Designing a minibinder against a Shewanella HEPN domain protein

A helical surface that mixes small, greasy side chains with acids and amides poses a chemical problem: a binder must cover the nonpolar parts without stranding polar groups away from water. The target here, a HEPN domain-containing protein from Shewanella, presents such a surface to a 63-residue minibinder. Structure-based predictions, rather than experiments, provide every structure and binding effect described.

Target sequence: MPVSHNCFLVSAIESMATETEMGYRNCISRSYYSMYHSVLAILKNDIPHYTQGGVHSNLIKYLEFSGSAEPHCSHKLKVIAYILKAAKDVRCMADYDLKCTEITKETAEDAITRANRVIDMCDKLEAAA

Starting binder: MKKFSKEERKKILIAYLAKMDEKLKSQGYSKPEERKKILKKIASLVEKNSNSIWVVLPEKVKQ

Structure prediction before any mutation:
Amino acid sequence: MPVSHNCFLVSAIESMATETEMGYRNCISRSYYSMYHSVLAILKNDIPHYTQGGVHSNLIKYLEFSGSAEPHCSHKLKVIAYILKAAKDVRCMADYDLKCTEITKETAEDAITRANRVIDMCDKLEAAA
Amino acid sequence: MKKFSKEERKKILIAYLAKMDEKLKSQGYSKPEERKKILKKIASLVEKNSNSIWVVLPEKVKQ
Repeated sequence: MPVSHNCFLVSAIESMATETEMGYRNCISRSYYSMYHSVLAILKNDIPHYTQGGVHSNLIKYLEFSGSAEPHCSHKLKVIAYILKAAKDVRCMADYDLKCTEITKETAEDAITRANRVIDMCDKLEAAA
Repeated sequence: MKKFSKEERKKILIAYLAKMDEKLKSQGYSKPEERKKILKKIASLVEKNSNSIWVVLPEKVKQ
């Protein structure tokens, strides 16, 4: 059975509930991917390959500078880009920085809050298009 | 997107938490009080999320 982007958010909640550092790290990572895939689901165009950066940076840059190519409000796509940028940085710490001391319950709660905000914005943009 | 009434959400949540209790047992959470703590946290977090996760929860119950 394929997964939907909403499955990532449920998984994040389940991880958060264990109240462990690995649970918080998984919550942050899965919250980010719920946002990432929710955004991809509303875009009509393929994301360009820019000269610098990977798939995450390319998406963020596209939303920030090329949103007029989409049938969605460009200002709202820029807001999403800024949320994704902040979320990407926290996800990188959660996934790759084993020595980071900033991964807390509060950090994981903020990640869920960001995910809900982006998913809600995506739902509203899709309904308006 | 399908919307659920307050009563429907309560039924969905109860069924989902029962399924999660079974999953936690299989993952080694043998102490009932430990599982109860985790399940209460899940319930609190699910209720704070007003987004389309309510569409996914019934599917997790069916597995």

Initially, binder Tyr16 and Met20 in helix 1 meet target Glu14. Helix 2 covers target Ile13, Met16 and Ala17, loop residue Asn49 hydrogen-bonds to target Asn116, and helix 3 gathers around target Val10. Each mutant is made from, and compared with, the best design so far, called the incumbent. Edited positions always belong to the binder.

The first mutant has histidine in place of Met20, leucine in place of Ile38 and proline in place of Leu57. Predicted affinity falls. The old residues touch target Glu14, Ala17 and Val10 respectively, but the mutant cannot be placed reliably. Proline may disrupt helix 3, though no edit is isolated.

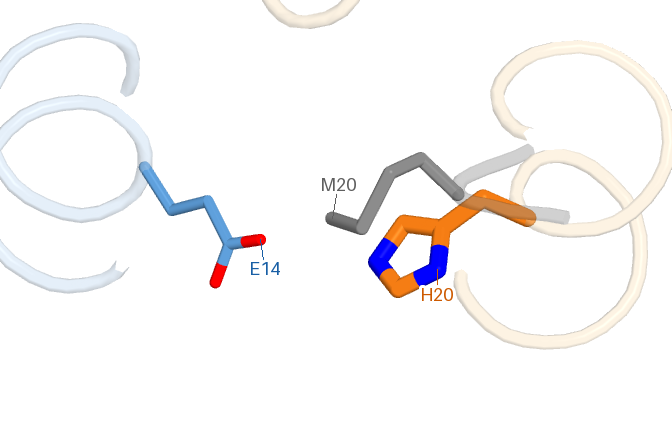
Histidine in place of Met20, overlaid on the earlier pose near target Glu14, with the old side chain gray, the new one orange and target residues blue. Here and below, any dashes link polar atoms that lie close in one sampled model; the text follows the consensus of the predictions, so the two can differ.

Isoleucine in place of Lys37, with phenylalanine in place of Leu45, gives a predicted loss. Lys37 only grazes target Glu19, while Leu45 rests against target Ile13 and Met16. A ring might crowd that spot, but the mutant's position is too uncertain to tell.

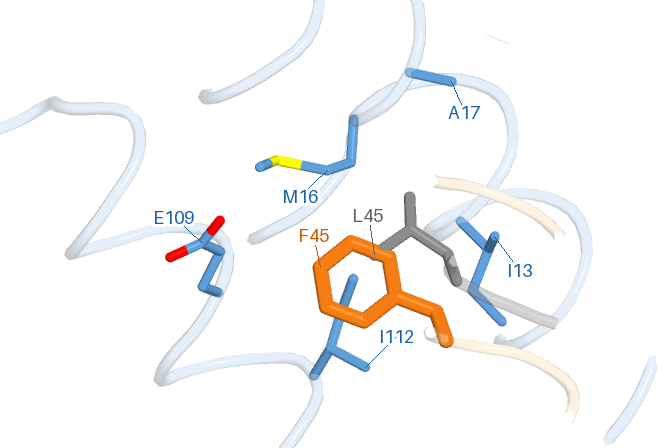
Phenylalanine in place of Leu45, near target Ile13, Met16 and Ala17.

With glutamine in place of Tyr29 and arginine in place of Lys41, predicted binding is about the same. Position 29 loses a faint touch on target Thr18. Arg41 escapes the like charge of target Lys105, hydrogen-bonds to the target's Ala17 backbone and forms a salt bridge with its Glu19. Attractive contacts need not yield a net gain, and the incumbent stays.

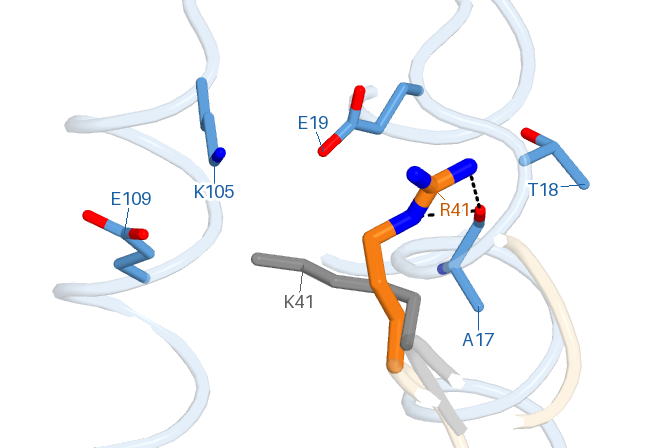
Arginine in place of Lys41, near target Ala17, Glu19 and Lys105.

Leucine in place of Tyr16, together with methionine in place of Lys60, is disfavored by the calculation. No dependable arrangement emerges. Leucine cannot reproduce tyrosine's hydrogen bond to target Glu14, a plausible cost, although the lysine lying against target Val10 also changes.

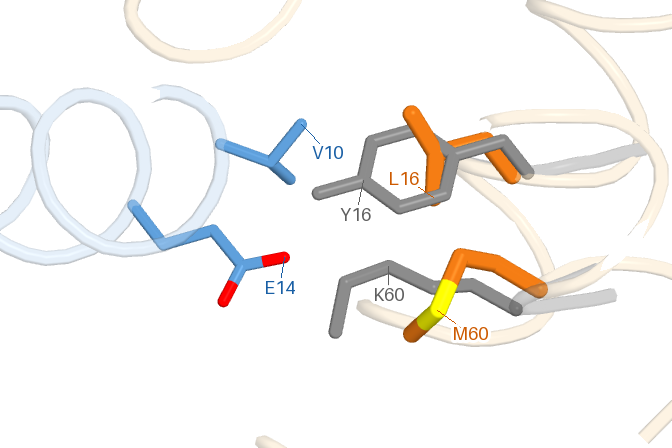
Methionine in place of Lys60 and leucine in place of Tyr16, overlaid on the earlier pose near target Val10 and Glu14.

Lysine in place of Tyr16 and glutamine in place of Ile53 make predicted binding weaker. Again the placement is uncertain. Lysine could in principle pair with target Glu14, but it lacks tyrosine's rigid ring, and glutamine puts a polar amide where isoleucine covers target Leu9 and Val10.

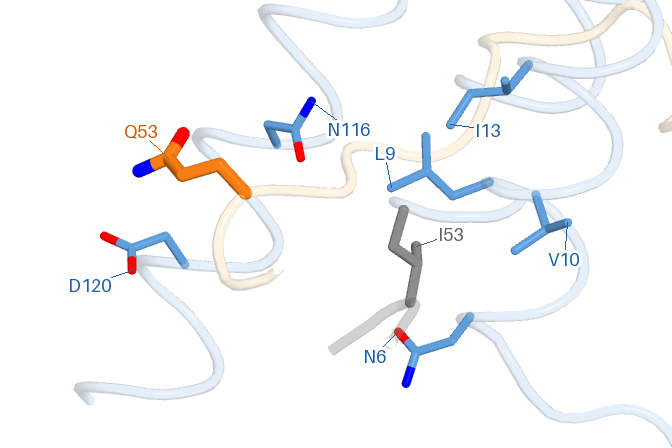
Glutamine in place of Ile53, overlaid on the earlier pose near target Leu9, Val10 and Ile13.

Glutamine in place of Asn51, tyrosine in place of Ser52 and leucine in place of Ile53 leave predicted affinity essentially level. Position 51 stays off the target. Tyr52 turns glancing contacts into packing against target Ile119 and hydrogen bonds to target Asp120 and, through backbone, Asn6. Leu53 keeps target Leu9 and Val10 and adds Ile13. The larger footprint earns no advantage, so these edits are dropped.

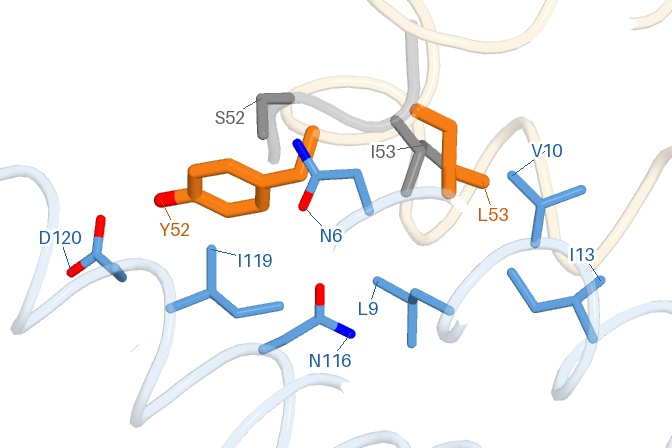
Tyrosine in place of Ser52 and leucine in place of Ile53, near target Asn6, Ile13, Ile119 and Asp120.

Arginine in place of Met20, with lysine in place of Ser50, brings a predicted gain. Arg20 still lies against target Glu14 and adds a salt bridge that neutral methionine cannot make. Lys50 finds no lasting partner, and binder Asn49 loses its packing against target Asn116. Charge pairing is the likeliest explanation, and both edits enter the incumbent.

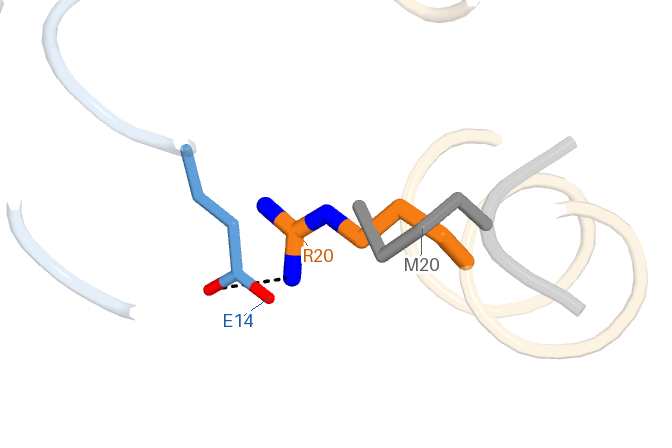
Arginine in place of Met20, beside target Glu14.

The next mutant carries valine in place of Tyr16, arginine in place of both Leu45 and Lys60, and leucine in place of Ile53. Predicted affinity falls sharply. With no trustworthy placement, the causes are inferred: valine cannot hydrogen-bond to target Glu14, and Arg45 brings charge to the nonpolar target Ile13 and Met16. Leu53, tolerated earlier, is a weaker suspect.

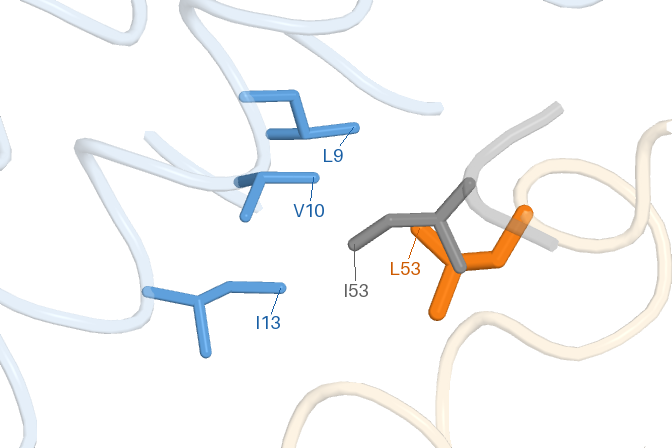
Leucine in place of Ile53, overlaid on the earlier pose near target Leu9, Val10 and Ile13.

Glutamine in place of Asn49 and alanine in place of Pro58 produce a large predicted gain. One carbon longer than asparagine, Gln49 keeps the hydrogen bond to target Asn116 while reaching target Ile13, and binder Ile53 picks up target Asn6. Position 58 makes no lasting contact, but removing proline may steady helix 3. Either edit could be responsible, and both carry forward.

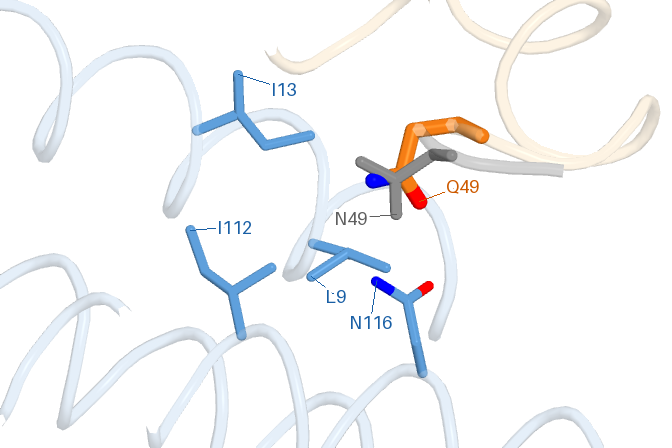
Glutamine in place of Asn49, near target Ile13 and Asn116.

Leucine in place of Ser44, lysine in place of Glu47 and tyrosine in place of Trp54 barely alter predicted binding. None of these positions engages the target, before or after. Binder Lys50 gains a salt bridge to target Asp123 but stops resting against Asp120, and binder Ile53 leaves target Asn6. The incumbent stands.

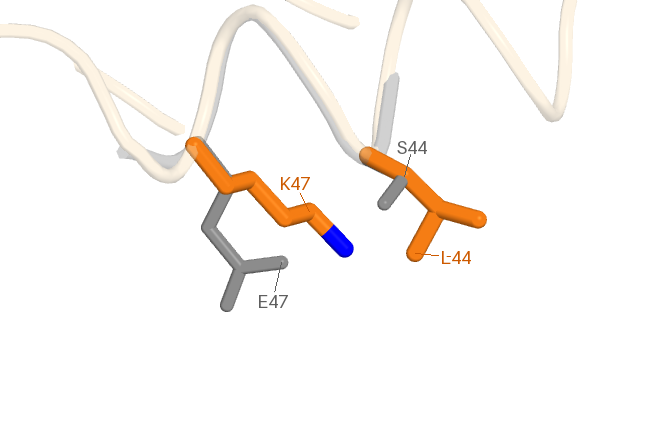
Leucine in place of Ser44 and lysine in place of Glu47, with no target residue close enough to draw.

Arginine in place of Lys37, threonine in place of Ser52, glutamate in place of Lys60 and isoleucine in place of Gln63 are computed to be unfavorable together. Arg37 preserves the salt bridge Lys37 now makes with target Glu19, and contacts at 52 and 63 are marginal at most. Glu60, however, abandons target Val10, and binder Ile53 loses target Asn6. A shorter, negative side chain may suit position 60 poorly, with target Glu14 nearby.

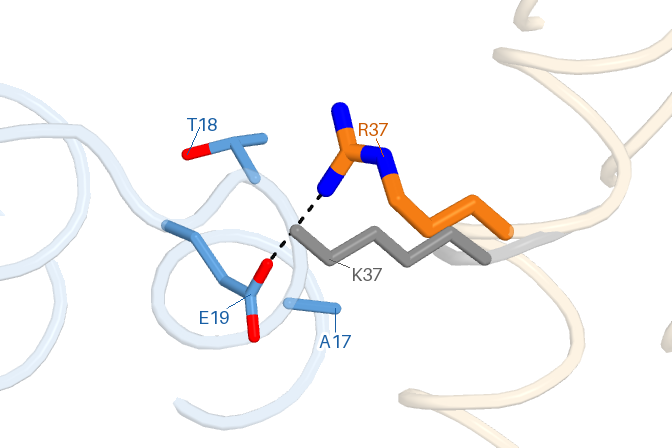
Arginine in place of Lys37, near target Ala17, Thr18 and Glu19.

With phenylalanine in place of Tyr16 and tyrosine in place of Ile53, predicted binding is much weaker. Phe16 lacks only the hydroxyl, yet it loses the hydrogen bond and merely brushes target Glu14 and Val10. The bulkier Tyr53 trades target Asn6 for Ile13. Every replacement of Tyr16 accompanies a predicted loss, suggesting that its hydroxyl matters, though none is tested alone.

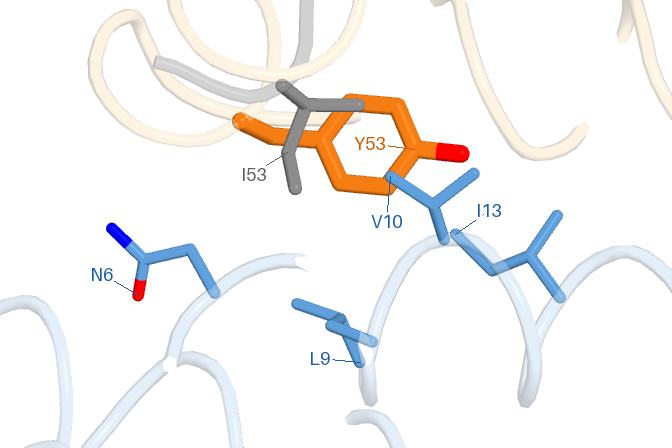
Tyrosine in place of Ile53, near target Asn6, Leu9, Val10 and Ile13.

Glutamine in place of Met1, leucine in place of Ser44, arginine in place of Lys50 and tyrosine in place of Trp54 are favored by the calculation. Of these, only position 50 meets the target. Arginine keeps the salt bridge that lysine has formed with target Asp120, lies against target Ile119, and hydrogen-bonds to the side chain and backbone of target Asn116, which binder Gln49 releases. Its broad guanidinium group may help. All four edits join the incumbent.

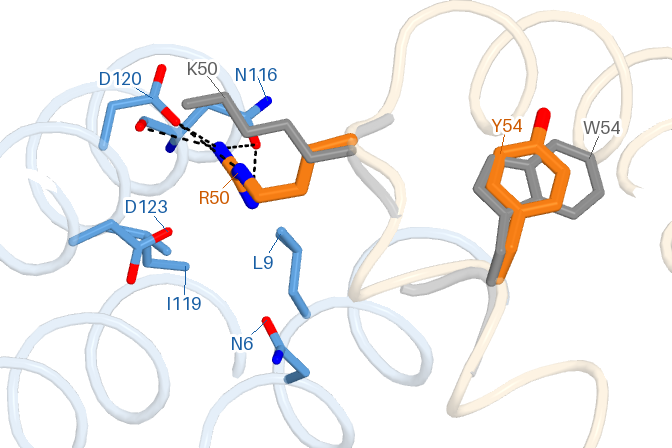
Arginine in place of Lys50 and tyrosine in place of Trp54, near target Asn116, Ile119 and Asp120.

Phenylalanine in place of Lys37, aspartate in place of Ser52 and alanine in place of Val56 cause a large predicted loss. Phe37 touches target Glu19 without a salt bridge, although binder Lys41 supplies one. Asp52 hydrogen-bonds to target Asn6 but sits near the like charge of target Asp123. Ala56 no longer reaches target Val10. Repulsion and lost nonpolar cover probably outweigh the new bonds.

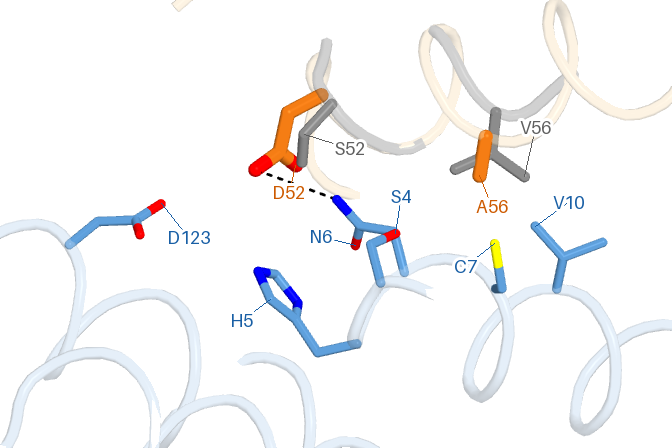
Alanine in place of Val56 and aspartate in place of Ser52, near target Asn6, Val10 and Asp123.

Lysine in place of Arg50, with asparagine in place of Val55, leaves predicted affinity about unchanged. Lys50 gives up target Asn116 and Ile119 but pairs with target Asp120 and Asp123, while binder Gln49 recovers its bond to Asn116. Position 55 stays clear of the target. The incumbent keeps arginine, but this result cautions against crediting it alone for the earlier predicted gain.

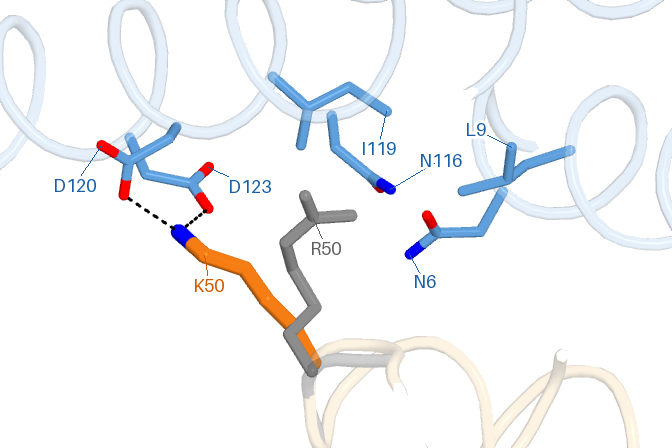
Lysine in place of Arg50, near target Asn116, Asp120 and Asp123.

With asparagine in place of Lys41 and alanine in place of both Ile42 and Ser52, predicted affinity rises. Neutral Asn41 removes the repulsion from target Lys105 and hydrogen-bonds to target Glu19 and the Ala17 backbone. Ala42 retains little of isoleucine's packing, and Ala52, like serine, only skims target Asn6. Binder Gln49 regains its bond to target Asn116, while Arg50 loses its salt bridge to target Asp120. Arg41 made similar contacts without a predicted gain, so the helix-favoring alanines may contribute. All three edits are kept.

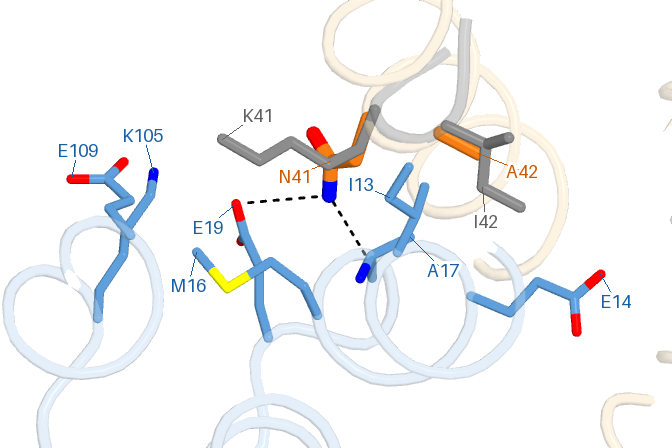
Asparagine in place of Lys41 and alanine in place of Ile42, near target Ala17, Glu19 and Lys105.

This mutant is the best design overall, with a confidently modelled interface and far stronger predicted binding than the start.

Final binder: QKKFSKEERKKILIAYLAKRDEKLKSQGYSKPEERKKILKNAALLVEKQRNAIYVVLAEKVKQ

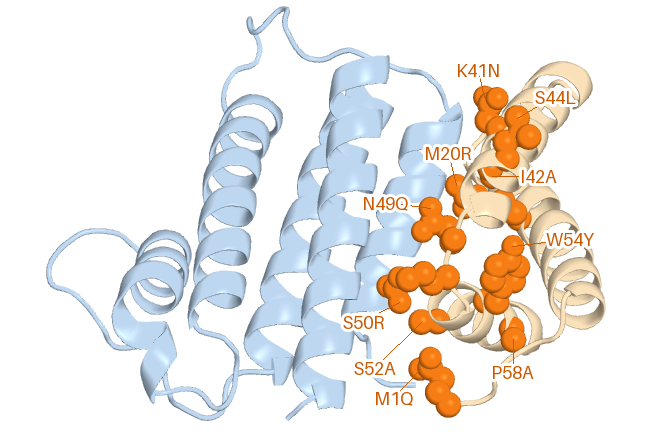
The whole final complex, with the target pale blue, the binder pale orange and side chains that differ from the start as orange spheres.

The predictions favor nonpolar cover bordered by matched polar groups. Binder Ile53, Val56, Leu57 and the long chain of Lys60 surround target Val10, Leu45 covers target Ile13 and Met16, and Ile38 covers target Ala17 and Thr18. Target Glu14 is best served by a hydrogen-bond donor, Tyr16, and a positive charge, Arg20. Lys37 and Asn41 satisfy target Glu19, Gln49 spans target Ile13 and Asn116, and either arginine or lysine at 50 suits target Asp120 and Asp123.

Because the edits come in groups, the cautions are inferences. The predictions argue against replacing Tyr16, putting a ring or charge at 45, placing glutamine or tyrosine at 53, shrinking Val56, adding acids at 52 or 60, and having proline in helix 3.